Designing an antibody Fv against a Janthinobacterium thioredoxin

The site on this thioredoxin, from an unclassified Janthinobacterium, poses a mixed chemical problem. Small nonpolar side chains and exposed backbone lie beside a tryptophan and positively charged arginines, so a binder has to cover greasy surface without leaving polar groups buried and unpaired. All structures and effects here are computed, with each effect drawn from a comparison of predicted interfaces and none from measurement.

Target sequence: MGNFVDLSAEAFSNFIREGDTIVLFSASWCRPCNEMKPVFQTLANELTDRARFGVIDSAVSPTVAVTMGVRSVPSIVLFRDGRLRLMLSGQRTLAAVKQAIVEELQEPS

Starting design: VH: EVQLQQSGAELVRAGSSVKMSCKASGYTFTEHFMNWVKQRPGQGLEWIGYINTYSGNAKYNEKFKGKTTLTVDKSSSTAYMQLRSLTSEDSAVYFCARNTVVSPTPDGDYWGQGTTLTVSS VL: DIQMTQTTSSLSASLGDRVTISCRASQDISDYLNWYQQKPDGTVSLLIYYADDLQSGVPSRFSGSGSGTDYSLTISNLEQEDIATYFCQQDYTEPLTFGGGTKLEIK

This is the structural model for those sequences.
């Protein structure tokens, strides 16, 4: 079962405030985002014990993306205690995304 | 309607600095990044960088670091570009261009009319 | 940096023709390829984004195609207003880079 939350703009700040969170910035009209959805779902399932996962529709909530410095979709962003730690822009393979995320999750503080 | 109105043509001496503006209207200024692009006469387009209009943080093409400073004034919905230590290679038309945060959408990419800069020795 | 190459710098065609403008990237850019039109008065506008998605308000005679490193812009049924210079641009990675442009003229 998928282990991610669909985030509203209002919920975003509370979601990323504490711990390790991974957010897919997406949009429903976005063709490369559709190709990243299964990658993100698999990642969320495999790493459910390591981080909390969320998806935000940046067409509905563009202010969140601008505030966080996300320029394009799709983007997978790792936050630690509300601070941006890693941003992976564009289409990527599961292996590449997982490697980058696991490496960052292992970094202290 | 979305409009980007750029400041007028500039004729300046080599070695000086210039600051040009891009005034936005018809949309929420802080919801979109602003790019700057250089076009030398008879040549292609060169991306200078962009500025996050909400935070004021800019990102530059490495070629233009040290040459260029991007800023915004949120209260007037205006983006600025300063060029320093001008040489003849800086003579060009400079465009501001708005991109939507959610990658280009059908109605999200608008360009100003351009500002012509001429640098004399 | 990713280099974008438009080998044809100038192209002449007749009204009503089908015209194809080519663009090559120095590496795979995964369809993150945009096409811009610059009119003779200097006005720049987006035509195509993400290789083949048509910008709102752009006539359907414009289309994009390609993948990987090789991309094309096609104009069917060429009209007088299509006199312009056409630039490809990648936004796969920074710095964003443009092709050198292809100037289209009507003979």
């Amino acid at each position: 079962m998928g282990n991610f939350v669909d985030l509203s703009a209002e919920a975003f700040s509370n979601f990323i405030r504490e711990g390790d969170t991974i957010v897919l910035f997406s949009a429903s009209w976005c063709r490369p985002c559709n190709e990243m959805k299964p990658v993100f779902q698999t990642l969320a399932n495999e790493l459910t014990d390591r981080a909390r996962f969320g998806v935000i529709d940046s067409a509905v909530s563009p202010t969140v993306a601008v505030t966080m410095g996300v320029r394009s979709v799709p983007s997978i962003v790792l936050f630690r205690d509300g601070r941006l730690r890693l941003m992976l822009s564009g289409q990527r393979t599961l292996a590449a995304v997982k490697q980058a995320i696991v490496e960052e999750l292992q970094e202290p503080s | 309607e979305v409009q980007l109105q750029q400041s007028g043509a500039e004729l300046v001496r080599a070695g000086s600095s210039v600051k040009m503006s891009c005034k936005a209207s018809g949309y929420t200024f802080t919801e979109h990044f602003m790019n700057w692009v250089k076009q030398r006469p008879g040549q292609g387009l060169e991306w200078i960088g962009y500025i996050n209009t909400y935070s004021g943080n800019a990102k530059y093409n490495e070629k233009f670091k040290g040459k260029t400073t991007l800023t915004v004034d949120k209260s007037s919905s205006t983006a600025y570009m300063q060029l320093r230590s001008l040489t003849s290679e800086d003579s060009a038309v400079y465009f501001c261009a708005r991109n939507t945060v959610v990658s280009p959408t059908p109605d999200g990419d608008y360009w100003g009319q351009g500002t012509t800069l001429t640098v004399s020795s | 940096d990713i280099q974008m190459t438009q080998t044809t710098s100038s192209l002449s065609a007749s009204l009503g023709d089908r015209v194809t403008i080519s663009c090559r990237a120095s590496q795979d850019i995964s369809d993150y390829l945009n096409w811009y039109q610059q009119k003779p008065d200097g006005t720049v506008s987006l035509l195509i984004y993400y290789a083949d998605d048509l910008q709102s308000g752009v006539p359907s005679r414009f289309s994009g195609s390609g993948s990987g490193t090789d991309y094309s812009l096609t104009i069917s049924n060429l009209e007088q207003e299509d006199i312009a210079t056409y630039f490809c641009q990648q936004d796969y990675t920074e710095p964003l880079t443009f092709g050198g442009g292809t100037k289209l003229e009507i003979k």

Numbering is sequential along each chain. Binder residues carry a VH or VL label, and unlabelled residues belong to the target. At the outset, VH covers the stretch from Pro62 to Arg71, while VL meets Arg31, Pro32, Gly90 and Gln91 and forms a salt bridge to Arg71 through VL Glu94. Each step modifies the working design, the best so far, and is compared with it.

The first step puts alanine in place of VH Phe33, in CDR-H1, and computed binding goes down sharply. The phenyl ring lies across Val66, Gly69, Val70 and Arg71, whereas the variant has no reliable modelled position on the target. A methyl group probably cannot cover this broad patch, and the phenylalanine stays.

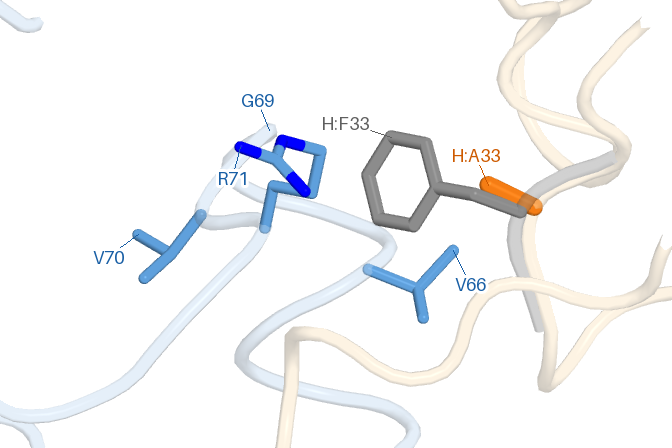
Alanine in place of VH Phe33, overlaid on the earlier pose near Val66, Gly69, Val70 and Arg71, with the old side chain gray, the new one orange and target residues blue. Dashes in these pictures mark polar contacts in a single prediction; the text goes by what most predictions agree on, which may be fewer bonds.

Arginine in place of VL Tyr50, in CDR-L2, is predicted to weaken binding greatly. The tyrosine rests against Arg31 and Pro32 and hydrogen bonds to Gln91. The variant's placement is uncertain, but trading a ring for a positive charge beside Arg31 plausibly costs packing and adds repulsion. The mutation is dropped.

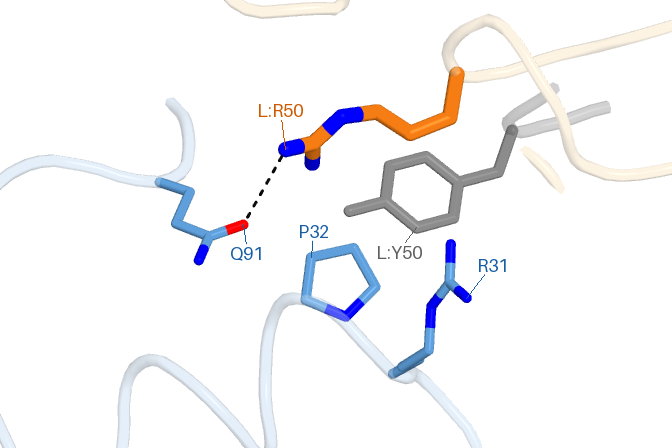
Arginine in place of VL Tyr50, with Arg31, Pro32 and Gln91.

With tyrosine in place of both VH Asn52 (CDR-H2) and VH Ser103 (CDR-H3), predicted binding is greatly reduced. The asparagine hydrogen bonds to the backbone of Val66, while the serine only grazes Trp29, Arg71, Ser72 and Val73. No dependable pose emerges, either ring could be responsible, and neither is kept.

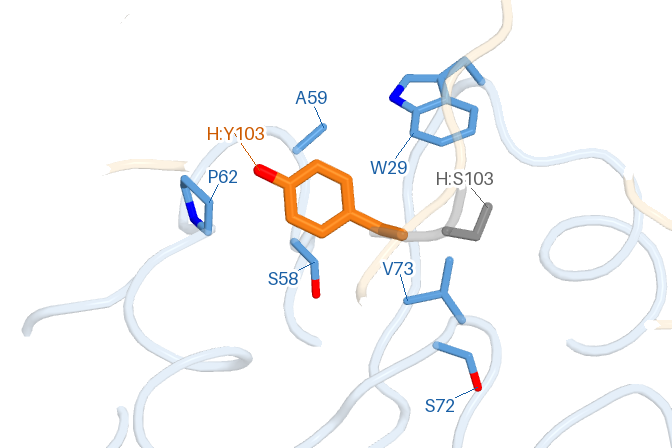
Tyrosine in place of VH Ser103, with Trp29, Ser58, Ser72 and Val73.

Phenylalanine in place of VH Ser103, on its own, leaves predicted binding essentially unchanged. The ring settles against Trp29, Ser58, Ser72 and Val73, but VL Tyr32 loses its packing on Gly90, which may offset the gain. There is apparently room for a ring here, though the working design retains serine.

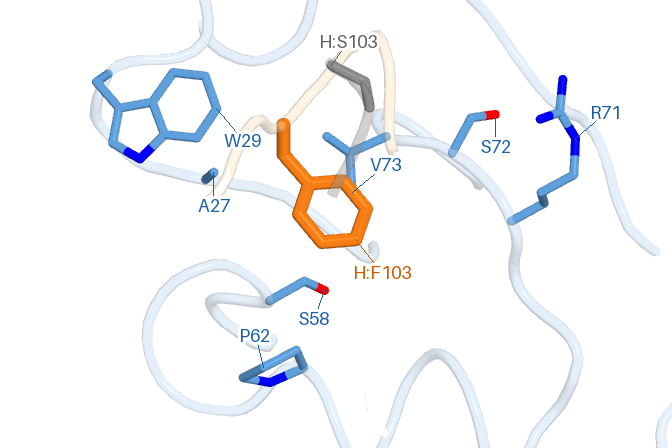
Phenylalanine in place of VH Ser103, with Trp29, Ser58, Ser72 and Val73.

The next step puts leucine in place of VH Tyr50 and phenylalanine in place of VH Tyr54, both in CDR-H2, and is predicted to weaken binding. These tyrosines lie against Arg71 and Thr67, respectively, and the variant cannot be placed with confidence. Losing a flat face against the arginine could matter, as could losing either hydroxyl. Both tyrosines stay.

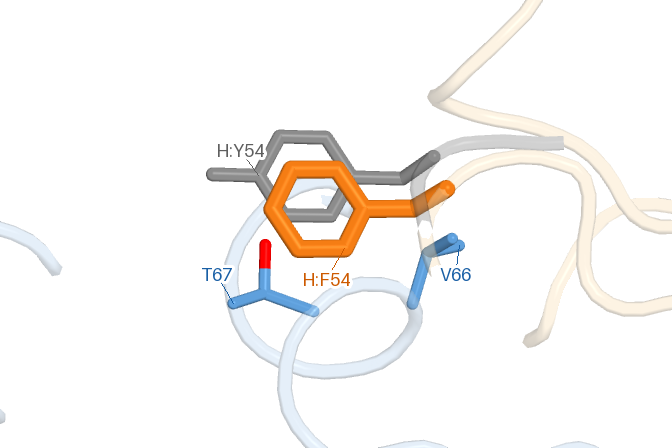
Phenylalanine in place of VH Tyr54, with Val66 and Thr67.

Aspartate in place of VH Asn52 is predicted to be very damaging. The amide can donate a hydrogen bond to the Val66 backbone, which a carboxylate of nearly the same shape cannot do. The variant's pose is unresolved, but a missing donor would fit both this result and the earlier one with tyrosine, whose hydroxyl lies much farther out. Asparagine is retained.

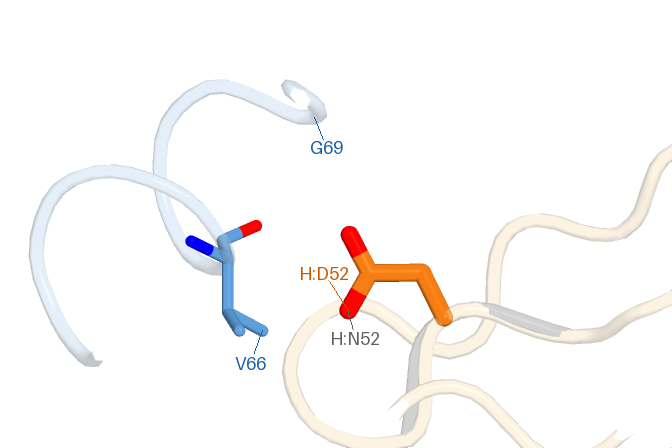
Aspartate in place of VH Asn52, overlaid on the earlier pose near Val66 and Gly69.

With aspartate in place of VH Asn35 (CDR-H1) and glutamate in place of VH Pro106 (CDR-H3), computed binding goes up. Neither original residue has a steady target contact. VH Asp35 now forms a salt bridge with Arg71, while VH Glu106 has no consistent partner on the target at this stage. The new charge pair is a likely explanation, although the mutations are not tested separately. Both enter the working design.

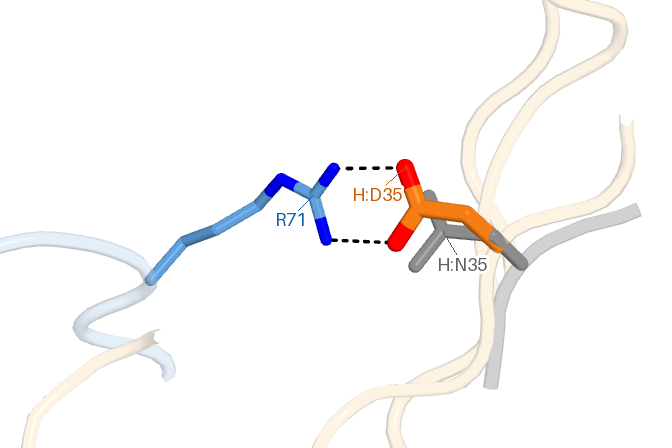
Aspartate in place of VH Asn35, with Arg71.

Phenylalanine in place of VH Asn99 and aspartate in place of VH Thr100, both in CDR-H3, are predicted to be tolerated, with no clear gain. The ring merely brushes Arg71, as the asparagine does, and the aspartate gives up the threonine's slight touch on Trp29. A backbone hydrogen bond between VL Tyr50 and Arg31 also disappears. The pair is not carried forward.

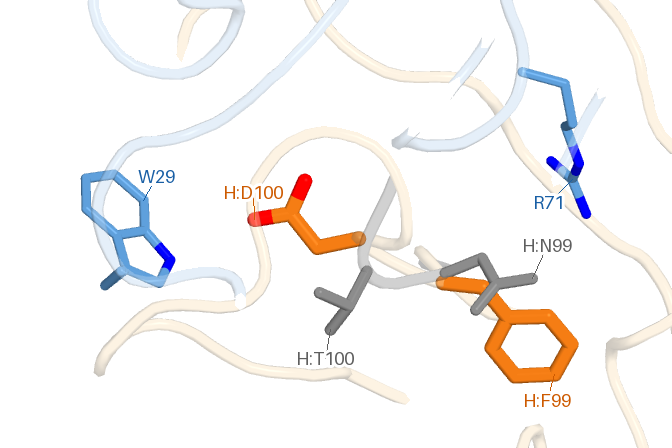
Phenylalanine in place of VH Asn99 and aspartate in place of VH Thr100, with Trp29 and Arg71.

The following step combines glutamine in place of VH Glu31 (CDR-H1), glutamate in place of VH Asn99, aspartate in place of VH Thr100 and phenylalanine in place of VH Gly108 (CDR-H3). Predicted binding is improved. VH Gln31 preserves the packing on Pro62 and the hydrogen bond to Thr63. VH Glu99 turns a glancing contact with Arg71 into a salt bridge, VH Asp100 just reaches that arginine, and VH Phe108, like the glycine, makes no steady contact.

Elsewhere in CDR-H3, VH Val101 gains packing on Pro62 and VH Val102 on Ala59, and VH Ser103 forms a backbone-to-backbone hydrogen bond with Val73. The backbone bond between VL Tyr50 and Arg31 is lost again. Better charge pairing and a better seated loop may both contribute, but no single mutation can take the credit. All four join the working design.

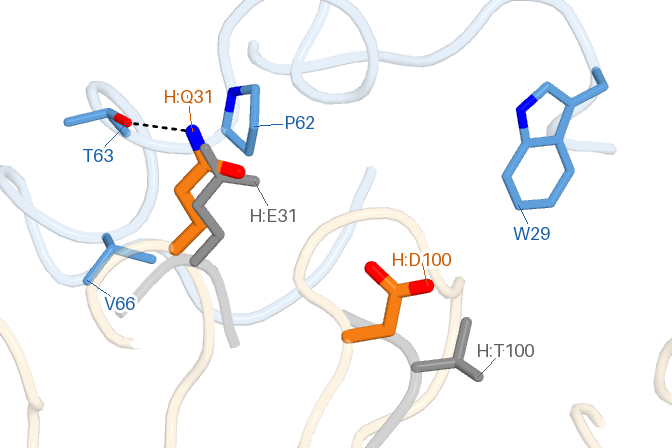
Glutamine in place of VH Glu31 and aspartate in place of VH Thr100, with Trp29, Pro62, Thr63 and Val66.

Isoleucine in place of VH Val102, together with proline in place of VH Glu106, sends computed binding far down. In the working design, VH Glu106 now both packs against Arg71 and forms a salt bridge with it, and proline keeps only the packing. Isoleucine retains the valine's contacts with Trp29 and Ala59 but loses Ser58. VH Pro104 gains Trp29, while VH Gln31 loses its packing on Pro62 and VH Val101 on Ala65. The missing charge, a shifted loop or both could account for the drop, and neither mutation is kept.

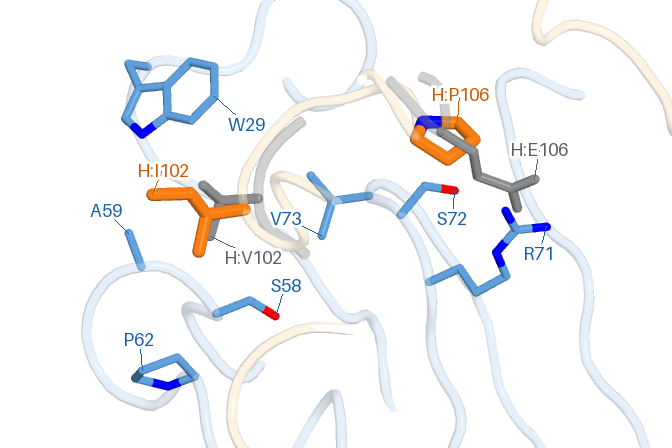
Isoleucine in place of VH Val102 and proline in place of VH Glu106, with Trp29, Ser58, Ala59 and Arg71.

Tryptophan in place of VH Thr30 (CDR-H1), glutamate in place of VH Phe33, threonine in place of VH Tyr50 and aspartate in place of VH Glu106 are together predicted to be highly damaging. The set adds bulk where threonine skims Val66, removes rings that flank Arg71 and shortens an acid paired with it. Without a trustworthy pose these effects cannot be separated, though the loss of VH Phe33 is a likely contributor given the alanine result. The working design stands.

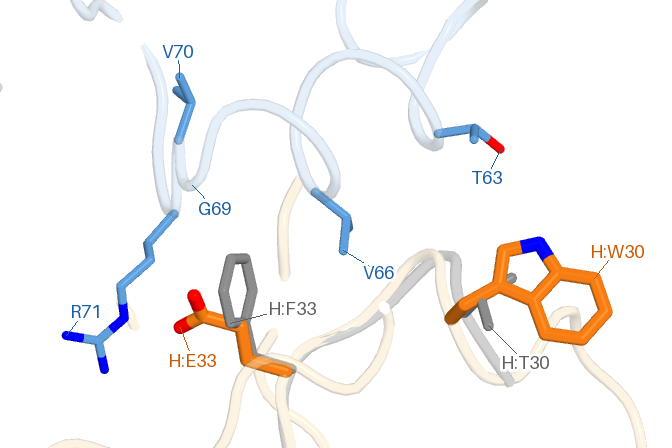
Glutamate in place of VH Phe33 and tryptophan in place of VH Thr30, overlaid on the earlier pose near Thr63, Val66 and Arg71.

Another step uses serine in place of VH Thr30, histidine in place of VH Phe33, arginine in place of VH Tyr50 and lysine in place of VH Tyr54. Predicted binding is again much reduced. The rings resting on the stretch from Val66 to Arg71 all give way to polar or positive side chains, and no convincing pose is found. Lost packing and repulsion from Arg71 are plausible causes. The set is discarded.

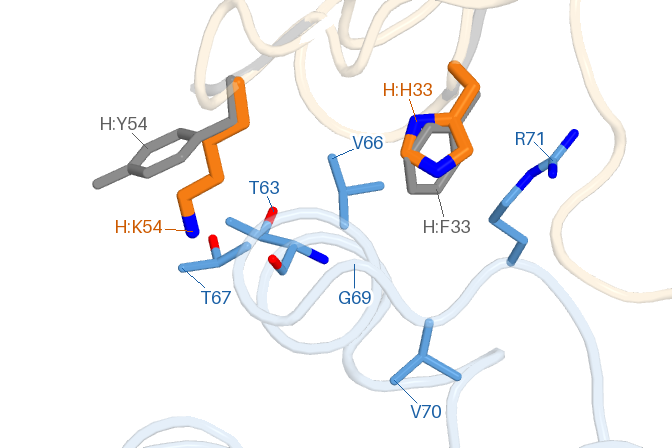
Histidine in place of VH Phe33 and lysine in place of VH Tyr54, overlaid on the earlier pose near Val66, Thr67 and Arg71.

Tyrosine in place of both VH Val101 and VH Ser103 is predicted to weaken binding severely. The valine fits against Pro62 and Ala65, and the serine's backbone pairs with Val73. The variant's position is uncertain, and two large rings may crowd the loop. Because phenylalanine is tolerated at VH position 103 in the starting design, bulk there alone is not an established cause. Neither mutation is adopted.

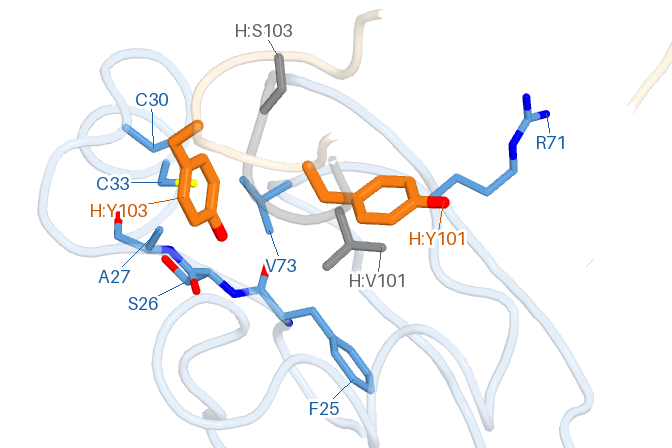
Tyrosine in place of VH Val101 and VH Ser103, overlaid on the earlier pose near Cys30, Arg71 and Val73.

With tyrosine in place of VH Phe33, arginine in place of VL Tyr32 (CDR-L1), glutamine in place of VL Tyr50 and glycine in place of VL Asp52 (CDR-L2), computed binding goes down steeply. In the working design, VL Tyr32 hydrogen bonds to the Gln91 backbone, VL Tyr50 lies on Arg31 and Pro32, and VL Asp52 forms a salt bridge with Arg31. The variant has no reliable pose. With so much of the VL surface altered, the added hydroxyl near Val66 and Gly69 cannot be judged separately, and the set is dropped.

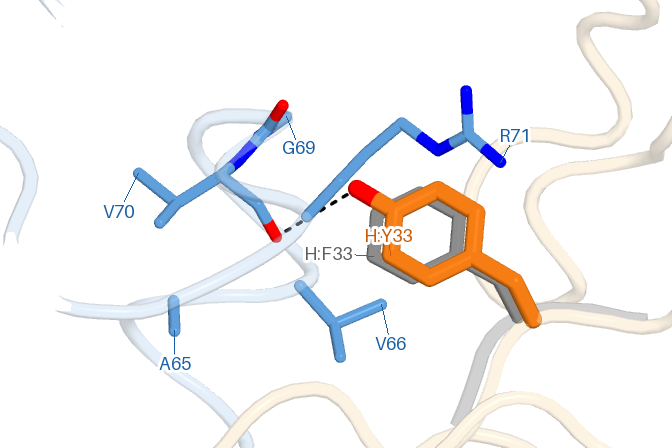
Tyrosine in place of VH Phe33, with Val66, Gly69, Val70 and Arg71.

Serine in place of VL Leu96, in CDR-L3, is predicted to strengthen binding. Neither side chain makes a steady target contact, so the contacts do not explain the gain. An indirect effect on how the loops sit together is possible. The mutation enters the working design.

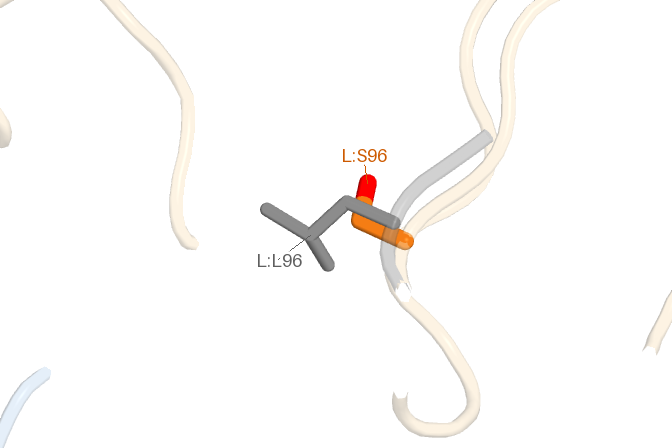
Serine in place of VL Leu96, with no target residue close enough to be drawn.

This design is the best overall, with a confidently modelled interface and predicted binding far stronger than at the start. It carries VH Gln31, VH Asp35, VH Glu99, VH Asp100, VH Glu106, VH Phe108 and VL Ser96.

Final design: VH: EVQLQQSGAELVRAGSSVKMSCKASGYTFTQHFMDWVKQRPGQGLEWIGYINTYSGNAKYNEKFKGKTTLTVDKSSSTAYMQLRSLTSEDSAVYFCAREDVVSPTEDFDYWGQGTTLTVSS VL: DIQMTQTTSSLSASLGDRVTISCRASQDISDYLNWYQQKPDGTVSLLIYYADDLQSGVPSRFSGSGSGTDYSLTISNLEQEDIATYFCQQDYTEPSTFGGGTKLEIK

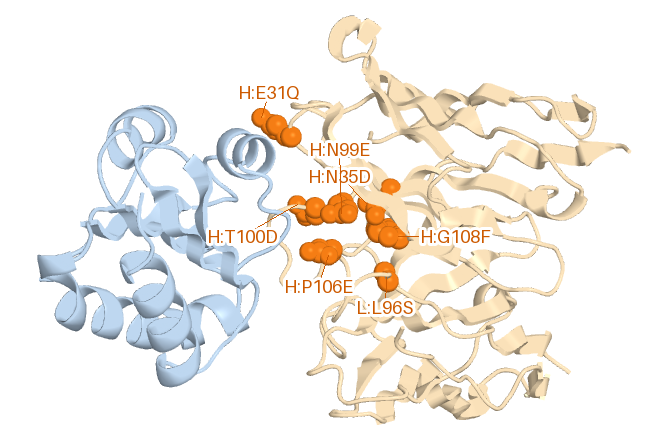
The whole final complex, with the target pale blue, the binder pale orange and side chains that differ from the start as orange spheres.

The predictions favor a binder that surrounds Arg71 with acids and aromatic rings. VH Asp35, VH Glu99, VH Glu106 and VL Glu94 supply the charge, VH Tyr50 lies against the arginine, and VH Phe33 extends the packing across Val66, Gly69 and Val70. Beside them, the models favor a neutral hydrogen-bond donor at VH position 52 for the Val66 backbone, and they retain VH Tyr54 on Thr67 and VH Gln31 at Pro62 and Thr63. In CDR-H3, compact nonpolar residues at VH positions 101 and 102 cover Pro62, Ala65, Trp29, Ser58 and Ala59, while the VH Ser103 backbone pairs with Val73. On the other side, VL Asp52 and VL Asp53 balance Arg31, with VL Tyr50 and VH Pro104 against Pro32.

The predictions argue against shrinking VH Phe33, putting a positive charge at VL position 50 or placing an acid at VH position 52. Replacing VH Tyr50, removing the VH Glu106 charge and enlarging the CDR-H3 valines also look unfavorable, although that evidence comes only from combined mutations.